A glycine, with no side chain to cover its backbone, lies near the start of a helix in the target, a response regulatory domain-containing protein from Alkalibacillus. Leucines and a glutamate follow along that helix, beside a loop bearing proline and phenylalanine.

Target: MGKLKAVVIDDESGVSLLMKELLTQDGFEVFTFANAIEAFKVVENEHIDIFFVDYLLPGMRGDHFIQEIREQGHKSPVILMTGLSKMQVKESSESTYQDVLEKPFSIKDVMDLIEQHVRKPQHHNV

Starting binder: MSKEKKEKIKKELEELIEKYDNEDAKFLYFAFLRTFMEGADEDNDKQDEFYVKIFVKVFAELIEEQ

Co-folded model of the target and the binder:
Amino acid sequence: MGKLKAVVIDDESGVSLLMKELLTQDGFEVFTFANAIEAFKVVENEHIDIFFVDYLLPGMRGDHFIQEIREQGHKSPVILMTGLSKMQVKESSESTYQDVLEKPFSIKDVMDLIEQHVRKPQHHNV
Amino acid sequence: MSKEKKEKIKKELEELIEKYDNEDAKFLYFAFLRTFMEGADEDNDKQDEFYVKIFVKVFAELIEEQ
């Protein structure tokens, strides 16, 4: 059985470095991107088990990225990363995300999301 | 235990923030605090060592990028 695959899209090096190391040590093959264009090249040709997507990406909001990958047929969980509160994201987003990771976050916050959405998910379809 | 390593990482992040106003160091500093200072954990040495290892590696990579 191959490794689980994760995509992280965030242009802040501190976020990307922490997420990459954490997920790699948790056994994922991790793809990190600073922009949506490069991410689309990989997701077009790869099955991805979970996405972590910055809400405010240069040139495209993360919720618009989600709309695009859903239209391409990706059904895996998407976690929005944001400095905004969950309430602010809910009020301003109409995309089909599964959860929010508020910045700054702990390692436990990320591990809990992996447990909830990848290792012991509740029944969900996107 | 890993207490000495945690204090070292915390101090080095504080110095980067103070000296260079580094935004990535600010993120890592607060992620560190939320990981180690806000958890109501029992003494879980194995989990702490895992998390410290992650921050040591990430801090080293951040410095290399500077």

This 66-residue minibinder, our first parent, meets the site with its second and third helices. Every structure and every gain or loss in binding here is computed, with no measurement to confirm it. Changed residues are always the binder's, and the partners they touch are the target's.

Problem: Asp24 hydrogen-bonds to the backbone of the target's Ser13 and Gly14, Lys53 grazes Gln25, and Ile54 rests against Glu21, Leu22 and Ile107. What do D24N, K53Y and I54L do?

Solution: Predicted binding is far weaker, with no reliable pose. Even leucine's different branching might disturb a close fit, but the changes cannot be separated.

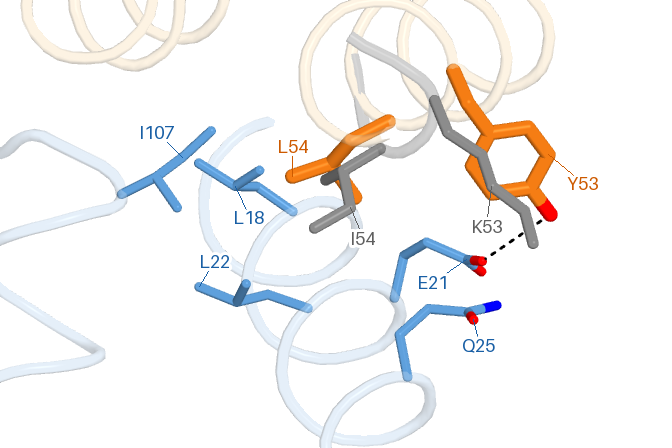
I54L and K53Y near the target's Glu21, Leu22 and Gln25, with old side chains gray, new ones orange and target residues blue. The close-ups each come from a single predicted structure, whose polar contacts are dashed; a bond that most other predictions lack is treated as absent in the text.

Problem: Leu28 covers Gly14 and Leu18, Arg34 bonds to Pro104's backbone and pairs with Asp109, Phe50 meets Leu22 and Gln25, and Tyr51 meets Ile107. How does L28S, R34T, F50Q and Y51A fare?

Solution: The variant is greatly inferior by the score and cannot be placed confidently. Losing nonpolar surface and a salt bridge together probably costs too much.

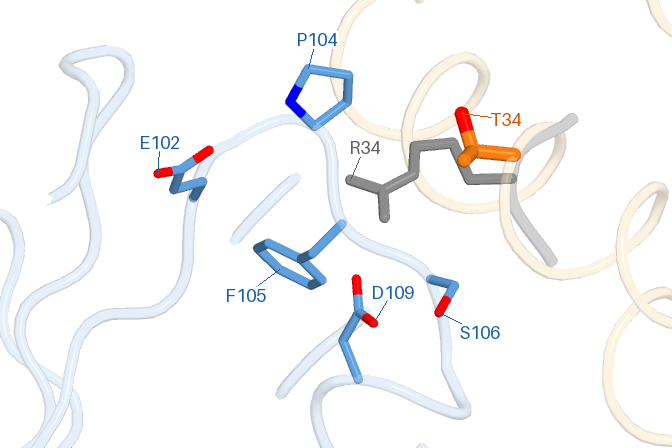
R34T near Pro104 and Asp109, laid onto the parent's pose.

Problem: Thr35 hydrogen-bonds to Ile107's backbone, while Val58 sits against Leu17, Leu18 and Glu21. What follows from T35H and V58W, with I54L beside Leu22?

Solution: Predicted binding weakens sharply, and the pose is uncertain. The large rings may not fit where compact side chains sat.

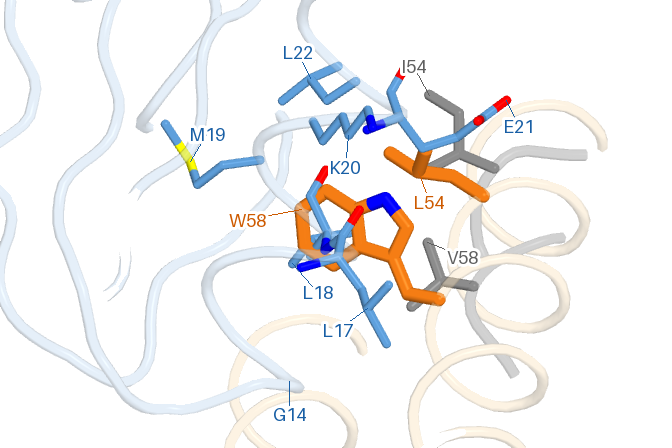
V58W and I54L near Leu17, Leu18 and Glu21, laid onto the parent's pose.

Problem: Phe50 and Ile54 share Leu22, Lys53 skims Gln25, and Leu62 touches Leu17. What about F50M, K53R, I54S and L62F?

Solution: Much weaker binding is predicted, without a dependable complex. Serine may leave the target's Leu22 and Ile107 poorly covered.

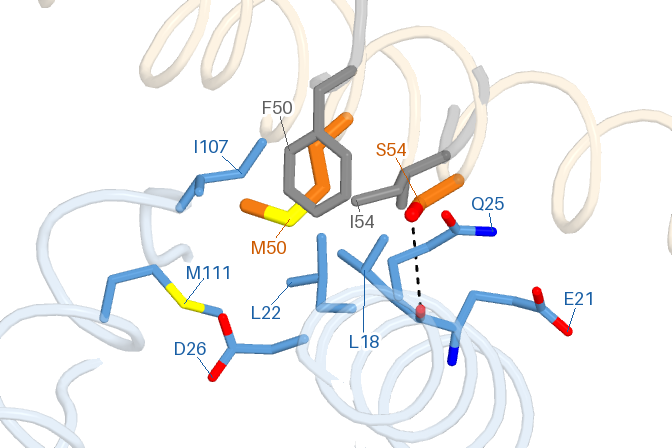
I54S and F50M near Leu22, Gln25 and Ile107.

Problem: Lys57 forms a salt bridge with Glu21, which Ile54 and Val58 also touch. How do I54K, K57D and V58F compare?

Solution: By the score they are far inferior, and no convincing pose emerges. Aspartate would face a like charge, and lysine would bring charge to a largely nonpolar patch.

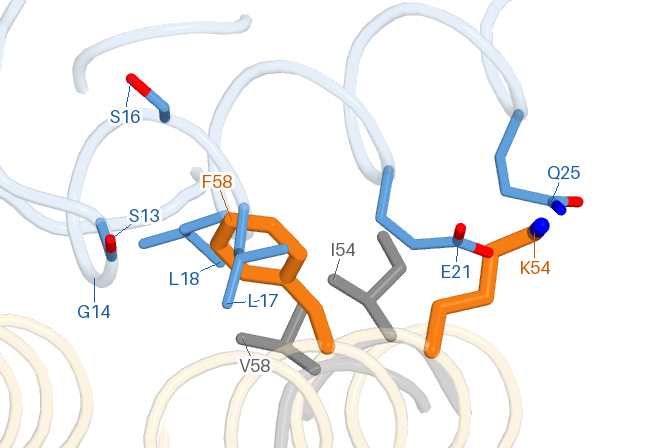
I54K and V58F near Leu18 and Glu21, laid onto the parent's pose.

Problem: Phe27 spans Gly14, Val15, Leu18, Pro104 and Phe105, with Leu28 sharing Gly14 and Leu18. What happens with F27W and L28Q, plus F50L and I54L at Leu22?

Solution: Predicted binding is much weaker, with no trustworthy placement. A larger ring and a polar neighbor may suit the surface around the target's Gly14 poorly.

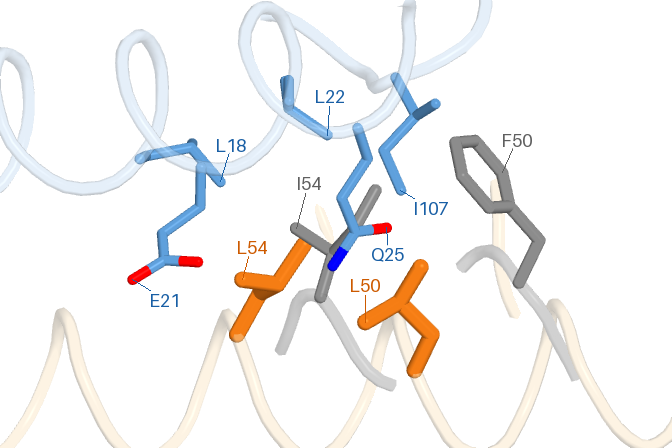
I54L and F50L near Leu22 and Gln25.

Problem: Phe27 and Leu28 cover Leu18, Phe50 touches Leu22, and Lys57 pairs with Glu21. Where do F27L, L28Y, F50Q and K57W lead?

Solution: The variant is far inferior by the score, its pose unresolved. Moving the ring to the next position may spoil the packing, and tryptophan cannot form the salt bridge.

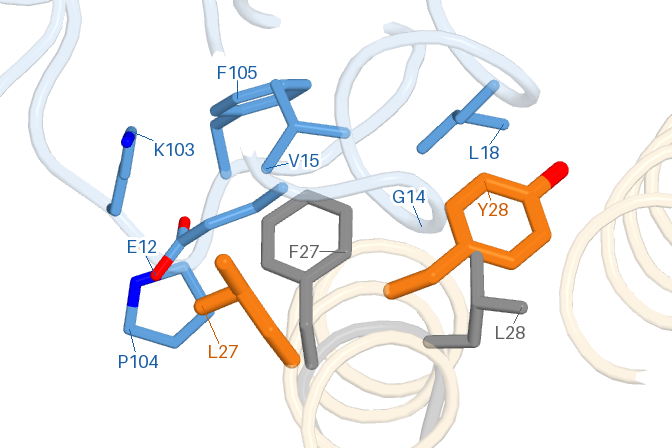
F27L and L28Y near Gly14, Leu18 and Phe105, laid onto the parent's pose.

Problem: Asp24 bonds near Gly14, Arg34 reaches Asp109, and Ile54 contacts Leu22 and Ile107. What do D24T, R34F and I54R bring?

Solution: They bring much weaker predicted binding and no credible pose. Plausibly, charge is removed where it had a partner and added where it is hard to bury.

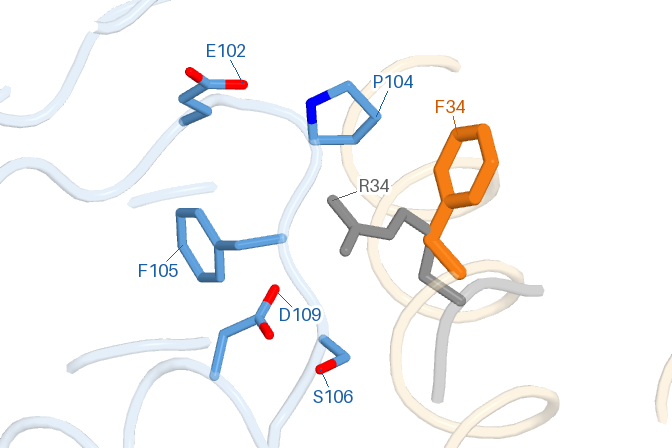
R34F near Pro104 and Asp109, laid onto the parent's pose.

Problem: Thr35 bonds to Ile107's backbone, Lys53 brushes Gln25, and Glu65 brushes Ser13 and Leu17. How do T35V, K53L and E65N fare?

Solution: Predicted binding is far weaker, and the placement is unreliable. Valine has threonine's shape without its hydroxyl, so the hydrogen bond is a suspect, though untested alone.

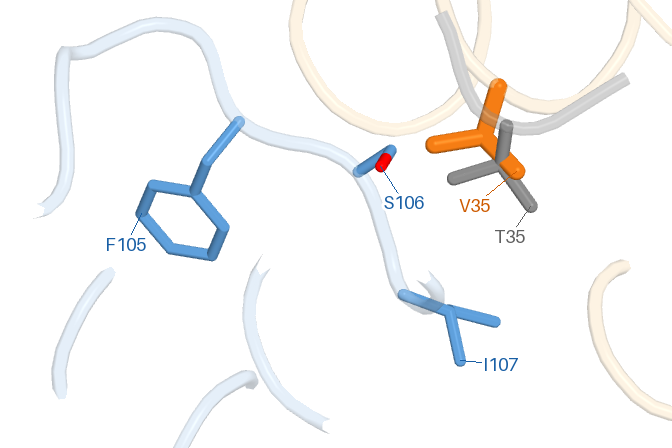
T35V near Ser106 and Ile107.

Problem: Asp24 bonds to the backbone of Ser13 and Gly14, Arg34 pairs with Asp109, and Glu61 lies on Leu17, close to the similarly charged Glu21. What do D24S, R34K and E61K do?

Solution: Predicted binding is stronger, and this variant becomes the parent. Ser24 hydrogen-bonds to Glu12 and Gly14's backbone. Lys34 keeps the Pro104 backbone bond and the Asp109 bridge. Lys61 still lies on Leu17 but now pairs with Glu21. Turning repulsion into attraction likely helps, although no change can claim the gain alone.

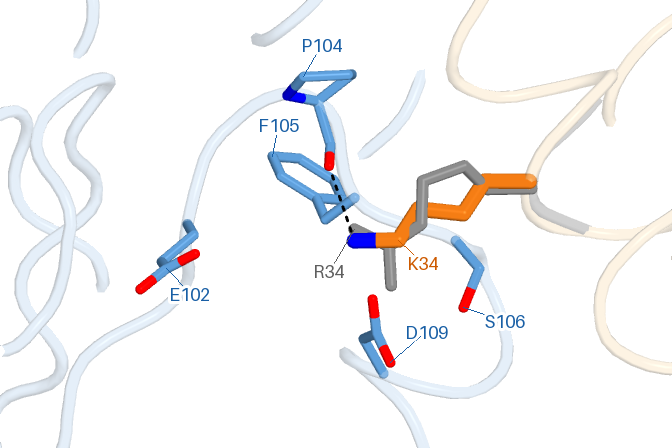
R34K near Pro104 and Asp109.

Problem: Phe50 touches Leu22 and Gln25, while Glu7, Gly39 and Phe59 have no lasting partners. What about E7L, G39E, F50L and F59M?

Solution: The variant is superior by the score and is the new parent. Leu50 keeps only Gln25, Glu39 grazes Lys108, and Leu7 and Met59 make no steady contact. The binder's Ser24 gains a bond to Ser13's backbone, while its Lys34 loses the bond to Pro104. These contacts do not readily explain the gain.

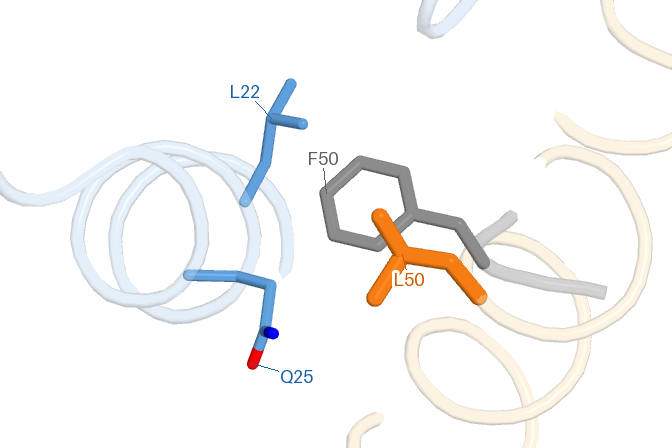
F50L near Leu22 and Gln25.

Problem: Phe30 rests on Pro104, while Ala25 and Gln47 make no steady contact. What follows from A25M, F30Q and Q47E?

Solution: Predicted binding is about the same, so the parent stays. Gln30 still meets Pro104, suggesting that a ring is optional here. In the binder, Leu28 loses its packing and Ser24 its Ser13 bond, while Leu62 gains Ser13 and Gly14, perhaps compensating.

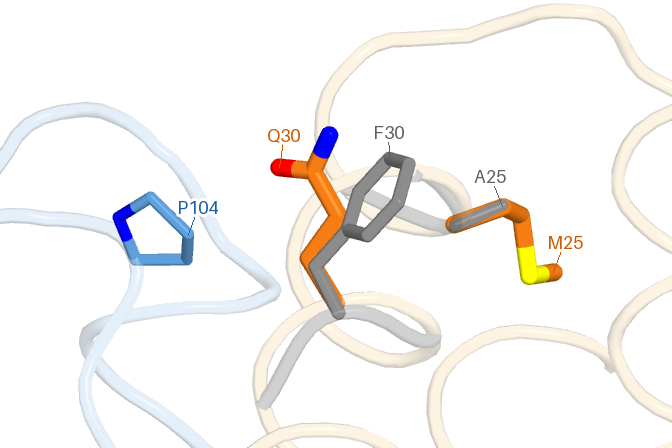
F30Q and A25M, with the target's Pro104.

Problem: Ser24 bonds to Glu12, Ser13 and Gly14, Leu28 covers Gly14 and Leu18, and Ile54 reaches Glu21, Leu22, Gln25 and Ile107. How do S24Y, L28D and I54L compare?

Solution: Far weaker binding is predicted, with no secure pose. Tyrosine may crowd the target's backbone, and aspartate is a poor partner for Leu18.

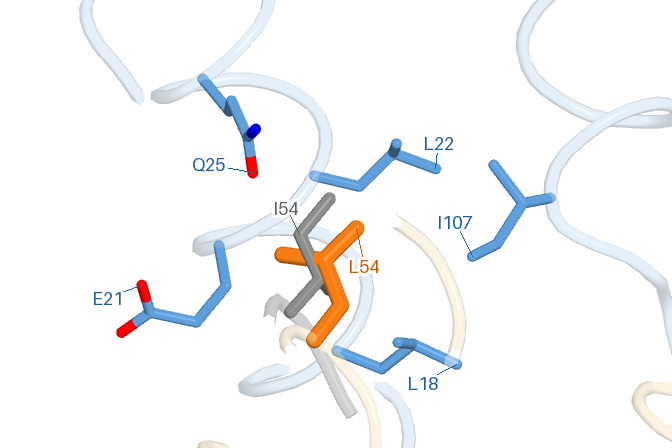
I54L near Glu21, Leu22 and Ile107.

Problem: Glu23 skims Glu12, Leu28 covers Gly14 and Leu18, and Thr35 bonds to Ile107's backbone. What do E23N, L28I and T35M do?

Solution: The result is greatly inferior by the score. Asn23 and Ile28 keep the old contacts, but Met35 touches Ile107 without hydrogen-bonding, and the binder's Glu65 loses a bond to Ser13. A missing hydroxyl at 35 would fit the histidine and valine results too.

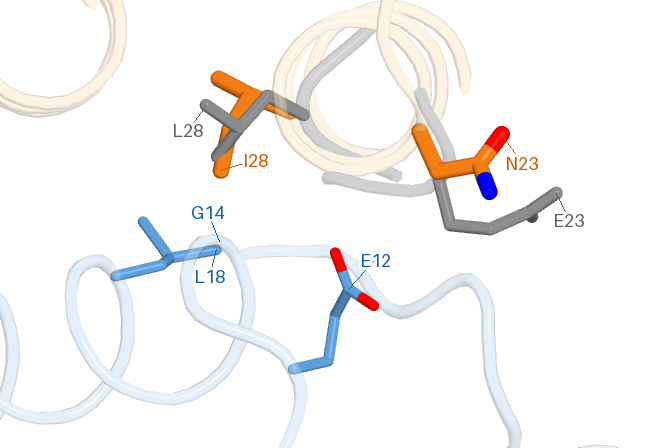
L28I and E23N near Glu12, Gly14 and Leu18.

Problem: Phe27 links the target's helix and loop, Phe30 meets Pro104, Leu50 meets Gln25, and Val58 touches Leu17, Leu18 and Glu21. What about F27M, F30V, L50Y and V58T?

Solution: Predicted binding is weaker. Met27 loses Pro104 and Phe105, Thr58 loses Glu21, and the binder's Ser24 gives up its bonds to Glu12. Val30 keeps Pro104, and Tyr50 adds bonds to the backbone of Gln25 and Asp26, which apparently cannot offset the losses.

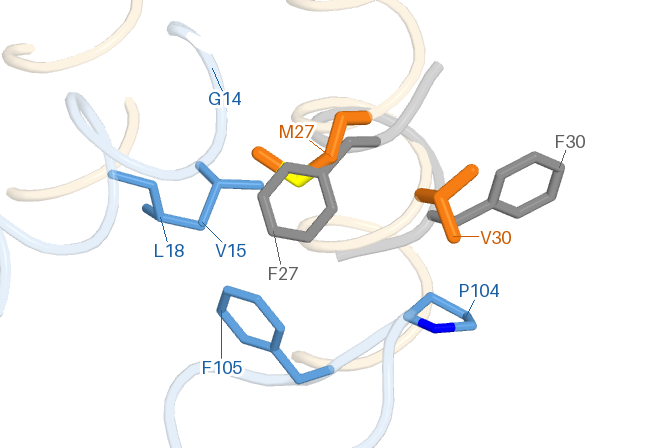
F27M and F30V near Leu18, Pro104 and Phe105.

Problem: Leu28 and Val58 both contact Leu18, and Leu50 contacts Gln25. How do L28Y, L50T and V58Y fare?

Solution: The score makes them far inferior, and the pose is in doubt. Tyrosines may be too bulky so close to the target's helix.

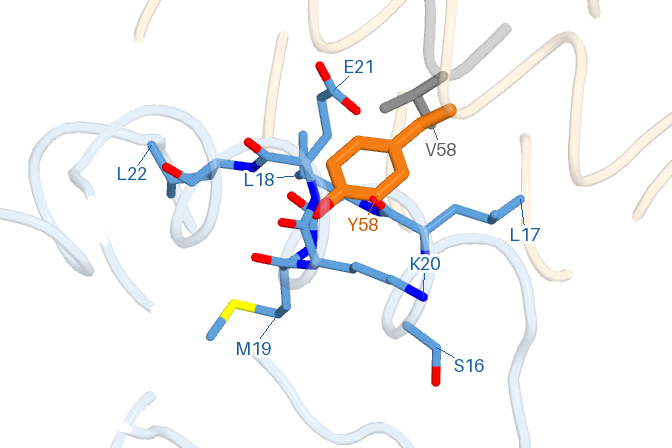
V58Y near Leu17, Leu18 and Glu21, laid onto the parent's pose.

Problem: Ala31 lightly touches Leu18 and the Pro104 loop, Phe55 covers Leu18 and Ile107, and Leu62 meets Leu17. Where do A31M, F55S and L62A lead?

Solution: Predicted binding is much weaker. Met31 presses against Pro104 and Phe105, but Ser55 loses steady contact, Ala62 only grazes Leu17, and the binder's Ser24 sheds backbone bonds. Lost nonpolar coverage probably outweighs the added packing.

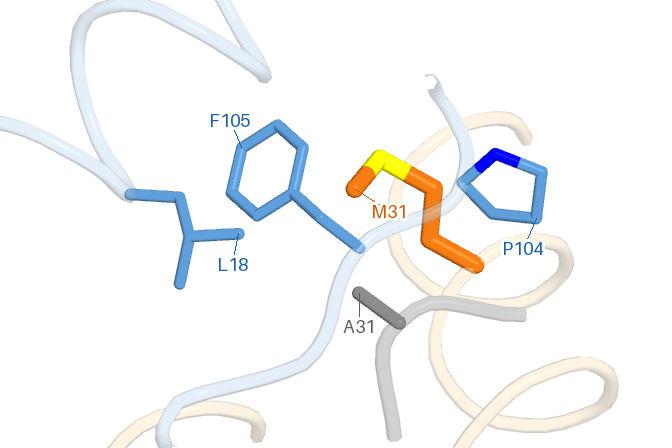
A31M near Leu18, Pro104 and Phe105.

The best design overall carries D24S, R34K and E61K together with E7L, G39E, F50L and F59M. Its modelled interface is confident, and its predicted binding is stronger than the starting binder's.

Final binder: MSKEKKLKIKKELEELIEKYDNESAKFLYFAFLKTFMEEADEDNDKQDELYVKIFVKVMAKLIEEQ

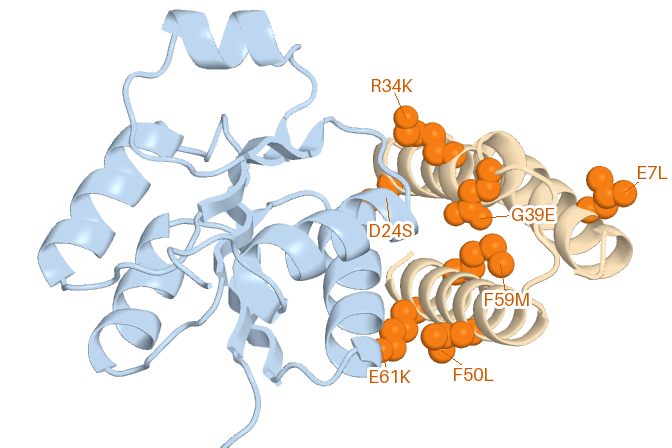
The final complex, with the target pale blue, the binder pale orange and changed side chains as orange spheres.

What does this target want? Because changes came in groups, each preference is an inference. The predictions favor a closely fitted nonpolar center on the binder: Phe27 spanning the target's helix and loop, Leu28 over Gly14, and Ile54, Phe55, Val58 and Leu62 covering the target's leucines and Ile107, with Tyr51 alongside.

Around that center, they favor a small polar Ser24 near the target's Glu12 and Gly14, Thr35's hydroxyl at Ile107's backbone, and lysines at 57 and 61 facing Glu21. Lys34 lies along the target's loop, although its Asp109 bridge does not persist in the final model. Binder positions 30 and 50 tolerate some variation. The predictions argue against large rings at 28 or 58, replacing Ile54 even with leucine, stripping away nonpolar coverage, and placing acids opposite the target's Glu21.